# Side-chain swaps in a minibinder against a CheY-like chemotaxis protein

An arginine, set where a short loop runs into a helix, marked one edge of the site on the target, a CheY-like chemotaxis protein from Rhabdobacter roseus. Beside it lay a largely hydrophobic helical face. All structures and outcomes described here came from computation, and no affinity was measured.

Target sequence: MMKLQVLLVDDDPVMIVLHKALVTRAALSAEPLVCVNGAEALEVVCQQDDGATVFLILLDINMPVMNGWEFLAAIQEVPVQARIRVCVVTSSIDQSDREQAQTFPQVIGFLTKPLSRHALENLKQHDTLRAFFTDSPA

Starting binder, 79 residues: NKSSKKAKKKARKILRELLKQVGEPGFIKKLKKMLKGMSLDEMYDLLEAIFEFDDEEYLNPKVIVLRTLMEEIAEKENQ

That arginine was target R117, and it followed the P114–S116 loop. The neighboring target helix presented P13, V14, M15, V17, L18, A21, L22 and R25, with D12 just ahead of it. The binder approached through its third and fourth helices and the loop between them. Each candidate was compared with the parent sequence, the best design up to that point. Swapped positions always belong to the binder, and their contact partners to the target.

## L to A at position 59

L59, in the fourth helix, rested against target S116. The swap to alanine was expected to weaken binding sharply, and no reliable complex emerged. Alanine lacks most of leucine's nonpolar surface and probably left the target loop poorly covered.

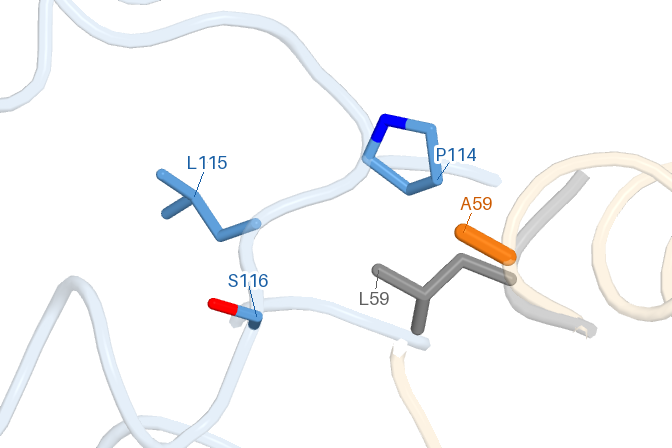
L to A at position 59, overlaid on the parent pose near target P114, L115 and S116, with the old side chain gray, the new one orange and target residues blue. Here and below, any dashes link polar atoms that lie close in one sampled model; some don't hold up in repeat predictions, and the text doesn't count them.

## L to V at position 35

L35 sat in the second helix and made no persistent contact with the target. The valine variant was predicted to bind far more weakly than the parent sequence and could not be placed with confidence. Interface contacts did not explain this, although a shorter, β-branched residue may have disturbed the binder's own fold.

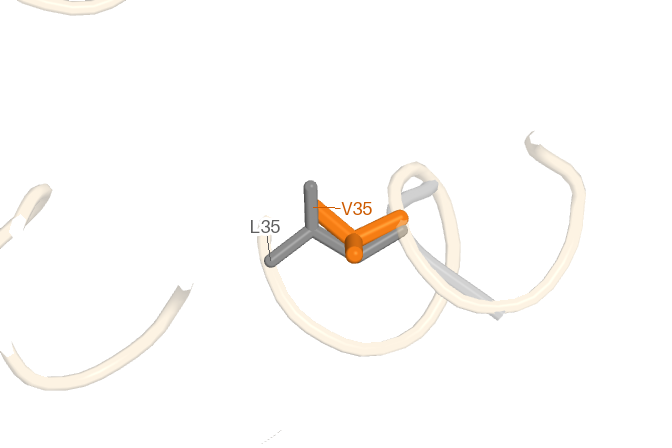
L to V at position 35, overlaid on the parent pose, with no target residue close enough to draw.

## F to Y at position 51, V to Y at position 63, R to K at position 67

F51, in the third helix, lay against target V17 and A21 and had a backbone hydrogen bond to R25. In the fourth helix, V63 touched M15 and P114, while R67 formed a salt bridge with D12 and leaned on V14.

With these swaps applied, predicted binding dropped steeply, and the binder's placement became uncertain. Tyrosine may have been too bulky for the space at 63, and lysine may have paired less well with D12, but the effects could not be separated.

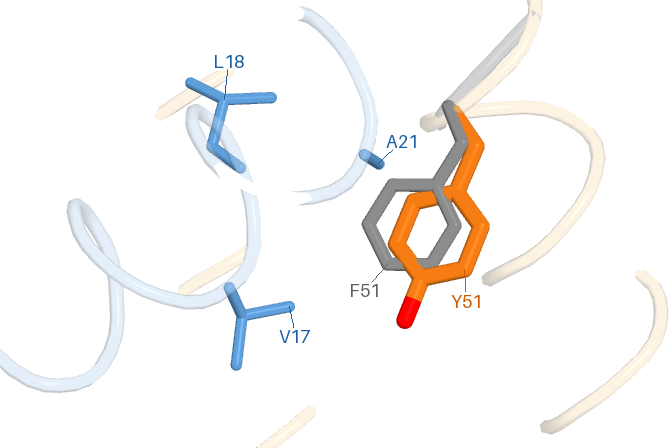
F to Y at position 51, overlaid on the parent pose near target V17, L18 and A21.

## K to Q at position 62

K62, in the fourth helix, only grazed target L18. In the model, glutamine appeared to impair binding severely. It grazed L18 just as lysine had, so the contacts offered no explanation.

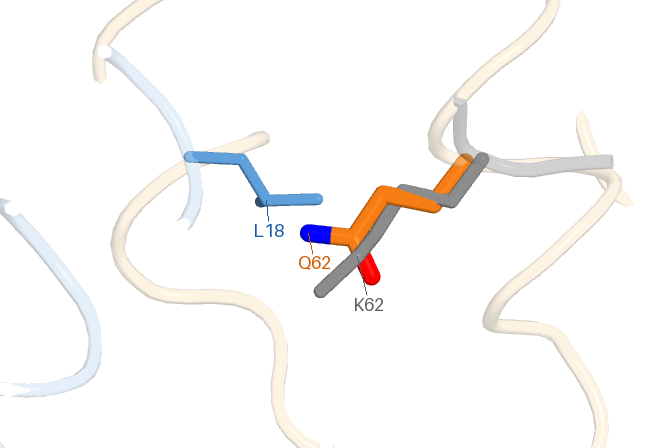
K to Q at position 62, beside target L18.

## F to Y at position 51, E to L at position 56, L to P at position 66

F51 covered target V17 and A21. E56, in the connecting loop, touched and hydrogen-bonded to S116, and L66, in the fourth helix, met V14 and L18.

The combination was expected to weaken binding greatly, and it yielded no dependable pose. Proline tends to break a helix and leucine cannot form a side-chain hydrogen bond, so either was a plausible cause.

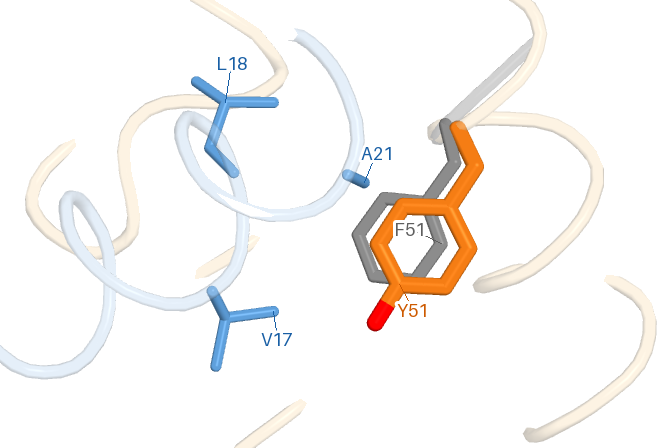
F to Y at position 51, overlaid on the parent pose beside target V17, L18 and A21.

## D to Y at position 54, E to S at position 56, M to V at position 70

In the loop, D54 formed a salt bridge with target R117 and E56 bonded to S116. M70, in the fourth helix, lay over V14 and V17.

This variant was predicted to bind much more weakly than the parent sequence, with no trustworthy placement. It removed acidic groups near R117 and shortened a hydrophobic side chain, and any of these changes could have contributed.

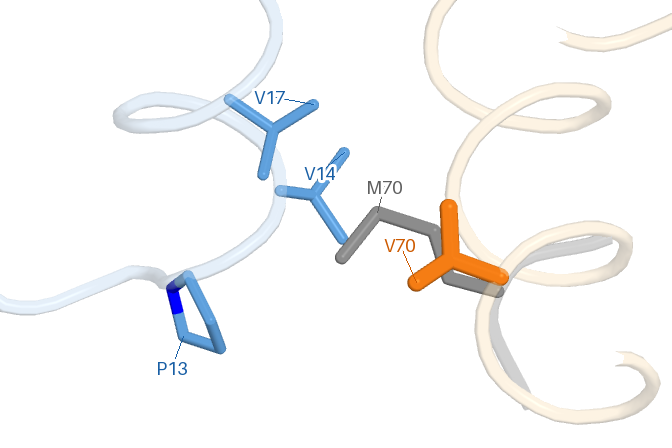
M to V at position 70, overlaid on the parent pose near target P13, V14 and V17.

## K to E at position 29, F to A at position 51, E to D at position 56

K29, in the second helix, had no stable target partner. F51 contacted target V17, A21 and R25, and E56 contacted S116.

With these swaps applied, predicted binding went up, and the candidate became the parent sequence. D56 lay against target S116 and R117 and hydrogen-bonded to the backbone of R117 and H118. A51 only brushed A21 and R25, and E29 stayed out of contact. Binder L59 also gained contact with P114 and L115, and V63 with L18.

Aspartate is well suited to accepting hydrogen bonds from the exposed backbone amides at the start of a helix, and removing the phenyl ring may have let the binder settle closer. No swap was tested alone, however, so the gain belonged to the set.

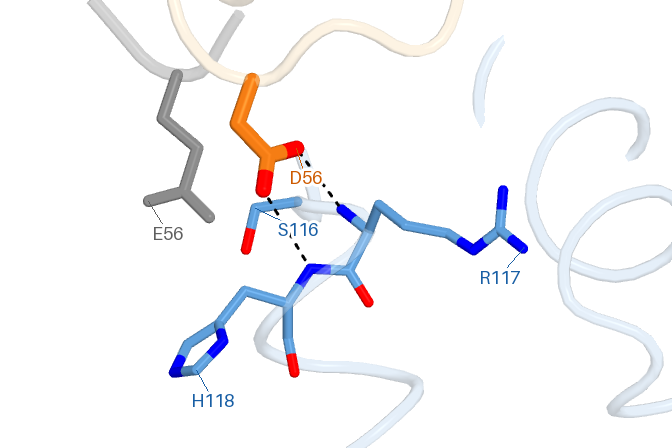
E to D at position 56, with target S116, R117 and H118.

## E to K at position 52

E52, in the third helix, had a backbone hydrogen bond to target R25. Lysine appeared to impair modelled binding heavily. K52 kept that bond and also lay against R25, while binder V63 lost contact with L18. Placing a positive charge beside the arginine was the likely problem.

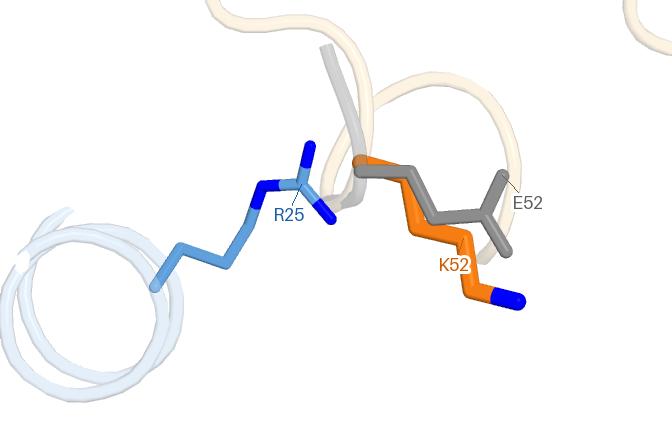
E to K at position 52, beside target R25.

## I to K at position 50, A to V at position 51, D to E at position 56

In the third helix, I50 grazed target L18 and A51 grazed A21 and R25. D56 engaged S116 and the backbone of R117 and H118.

The swaps were expected to weaken binding by a wide margin. The binder adopted a different pose, in which none of the new residues held a steady contact. Glutamate may have been too long for the backbone bonds, or lysine may have disrupted nonpolar packing at 50, but the cause remained unresolved.

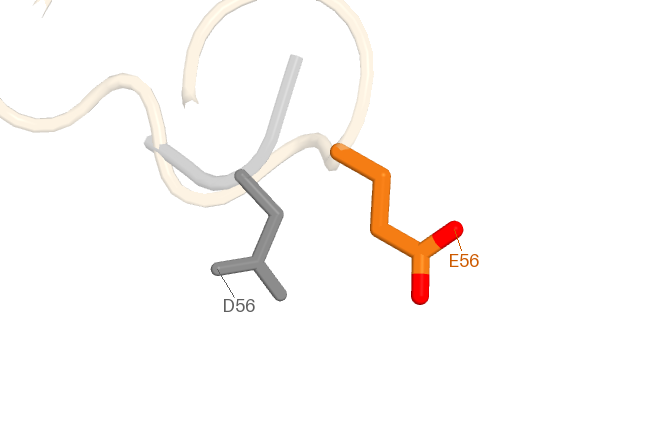
D to E at position 56, with the old binder overlaid on the new pose and no target residue close enough to draw.

## M to I at position 70

M70 spanned target P13, V14 and V17. The isoleucine variant was predicted to bind far more weakly than the parent sequence and found no convincing pose. Both residues are hydrophobic, which suggested that the patch needed methionine's reach and flexibility. The valine tried earlier was likewise short and β-branched.

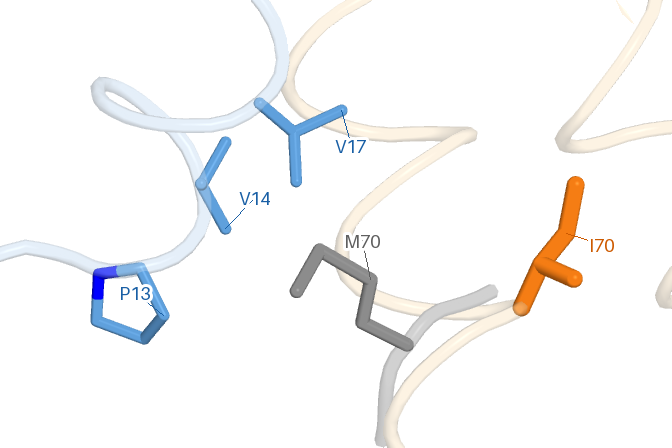
M to I at position 70, overlaid on the parent pose near target P13, V14 and V17.

## L to A at position 66

L66 sat among target V14, V17 and L18. With alanine in its place, computed binding fell a long way. A66 barely reached V14, and the pose shifted. Binder D56 lost its packing against R117 and its bond to the H118 backbone, and L59 lost L115. Leucine's bulk therefore seemed to hold the binder in register across the site.

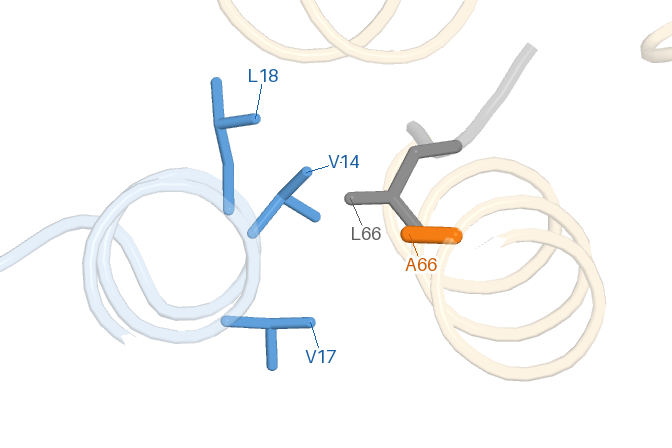
L to A at position 66, with target V14, V17 and L18.

## E to Y at position 52, N to T at position 60, R to I at position 67

E52 had its backbone bond to target R25, and N60, in the fourth helix, lightly touched P114. R67 paired with D12 and rested on V14.

Together the swaps appeared to impair predicted binding severely, leaving no reliable pose. Isoleucine cannot form a salt bridge with D12, a plausible cost, although the accompanying swaps prevented a firm assignment.

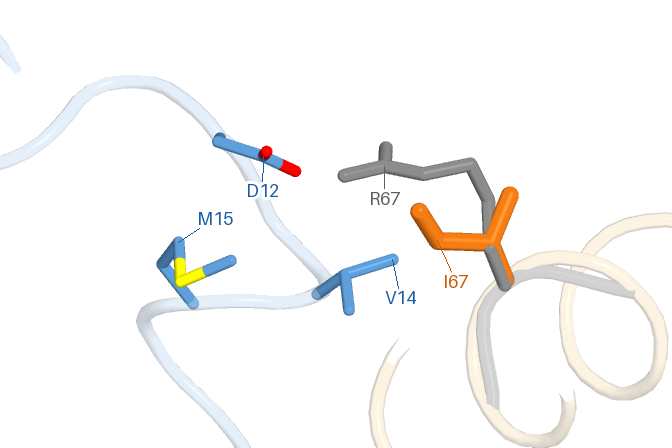
R to I at position 67, overlaid on the parent pose near target D12, V14 and M15.

## D to F at position 56

D56 lay against target S116 and R117 and bonded to the backbone of R117 and H118. Phenylalanine was expected to weaken binding drastically, and the complex could not be modelled with confidence. A bulky ring with no hydrogen-bond acceptor probably could not stand in for a small carboxylate here.

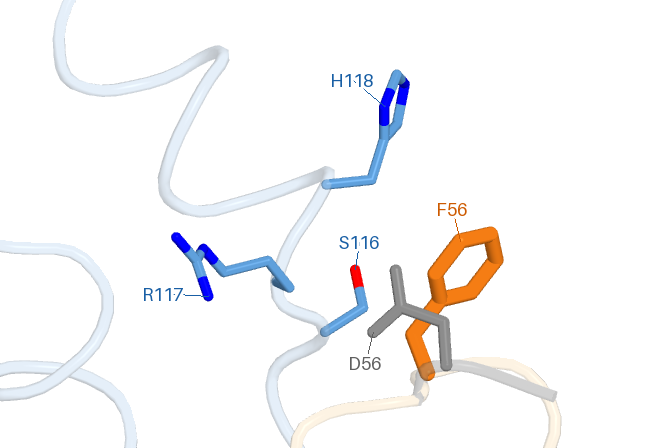
D to F at position 56, overlaid on the parent pose near target S116, R117 and H118.

## E to Q at position 52, L to K at position 59, M to F at position 70

E52 bonded to target R25, L59 covered P114, L115 and S116, and M70 covered P13, V14 and V17.

The variant was predicted to bind much more weakly than the parent sequence, and its placement was uncertain. A charge against the largely nonpolar loop or a rigid ring in place of methionine could each have interfered, as could the loss of the acid.

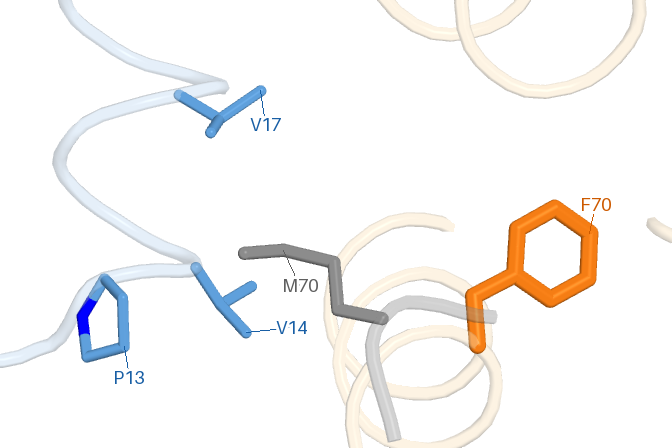
M to F at position 70, overlaid on the parent pose near target P13, V14 and V17.

## E to Q at position 52

This candidate changed only E52, which had the backbone bond to target R25. With glutamine there, predicted binding went down. The bond persisted, while binder V63 lost contact with L18. Neutral glutamine cost less than positive lysine had, consistent with a preference for negative charge near R25.

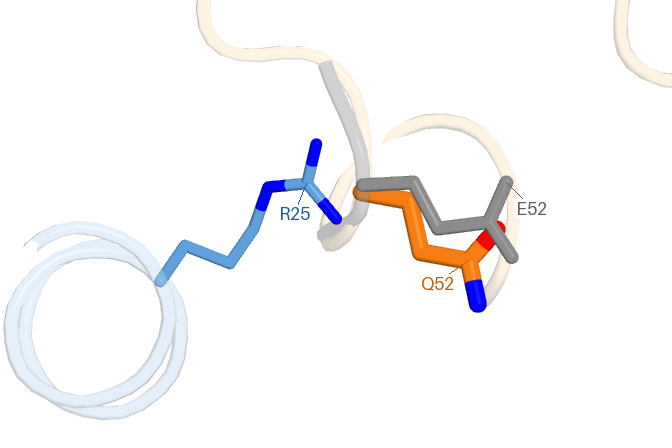
E to Q at position 52, beside target R25.

## L to K at position 47

L47, in the third helix, made only glancing contact with target V17. Lysine appeared to improve modelled binding, and this candidate became the parent sequence. K47 settled against V17, probably using its long aliphatic stem while its charged tip remained solvated. Binder E52 lost its backbone bond to R25 and V63 lost contact with L18, so neither interaction seemed essential.

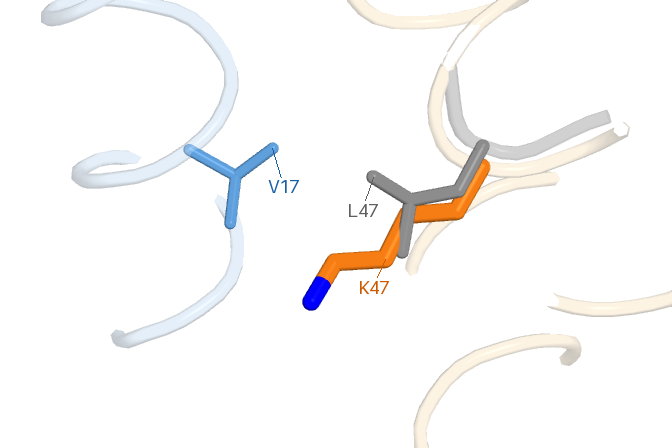
L to K at position 47, beside target V17.

## D to E at position 54, L to N at position 59, L to V at position 66

In the parent sequence, D54 lay against target R25 and formed salt bridges with R25 and R117. L59 touched L115 and S116, and L66 touched V14, V17 and L18.

These swaps were expected to weaken binding substantially. E54 retained the salt bridges, N59 met P114 and bonded to the L115 backbone, and V66 kept V14 and L18 but lost V17. Binder D56, although unchanged, lost its packing on R117 and its bonds to the R117 and H118 backbone. Reduced hydrophobic bulk or the longer acid may have displaced it.

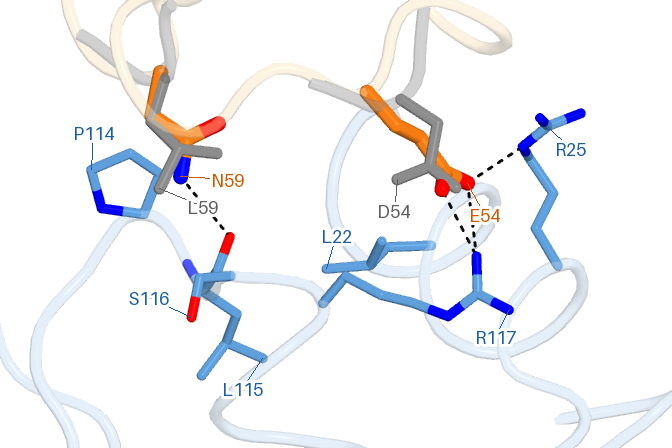
D to E at position 54 and L to N at position 59, with target L22, R25 and P114 through R117.

## M to R at position 43

M43, in the third helix, had no lasting contact with the target. The arginine variant was predicted to bind far more weakly than the parent sequence and gave no credible pose. The contacts did not account for this, though a charged residue may have upset packing within the binder.

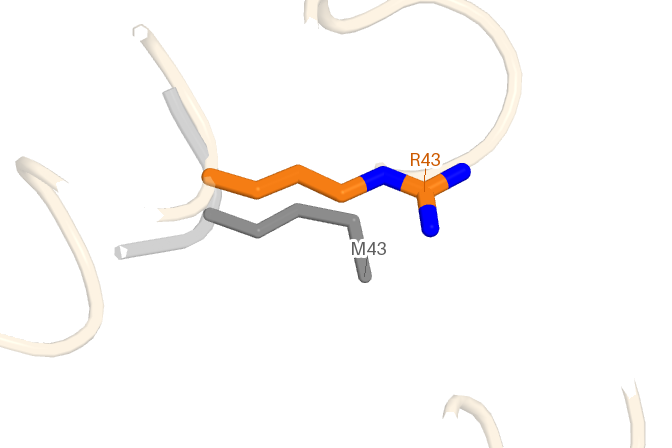
M to R at position 43, overlaid on the parent pose, with no target residue close enough to draw.

## The final design

The best design carried K to E at position 29, L to K at position 47, F to A at position 51 and E to D at position 56. It was predicted to bind far better than the starting binder, and its interface was modelled with confidence.

Final sequence: NKSSKKAKKKARKILRELLKQVGEPGFIEKLKKMLKGMSLDEMYDLKEAIAEFDDDEYLNPKVIVLRTLMEEIAEKENQ

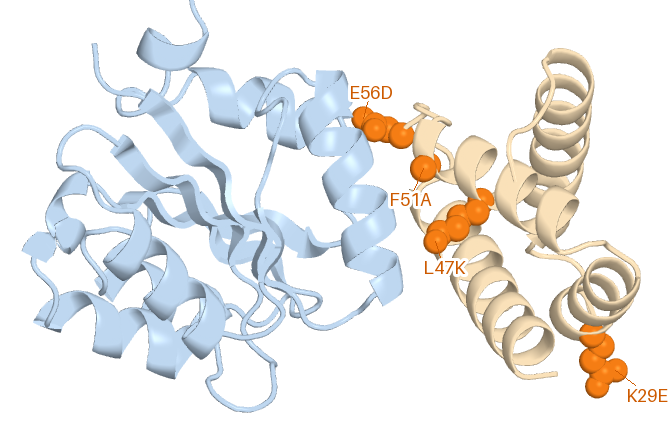
The final complex, with the target pale blue, the binder pale orange and the side chains that differ from the start as orange spheres.

## What the predictions favored against this target

The predictions favored a hydrophobic strip with charged residues at its edges. Along the strip, binder L66 covered target V14, V17 and L18, and flexible M70 covered P13, V14 and V17. Compact V63 met M15 and P114, L59 lay on L115 and S116, and lysine at 47 added contact with V17.

At the edges, the favored design placed acids near the target's arginines. Binder D56 bonded to the backbone of R117 and H118, D54 bridged R25 and R117, and glutamate at 52 outperformed glutamine and lysine. Binder R67 supplied the positive partner for target D12. The evidence for 54, 63 and 67 rested on modelled contacts and combined swaps only.

The predictions argued against shrinking the leucines at 59 or 66, β-branching at 70, an aromatic ring at 56 and positive charge at 52. They also favored keeping binder L35, M43 and K62, where the swaps tried were costly despite little or no contact with the target.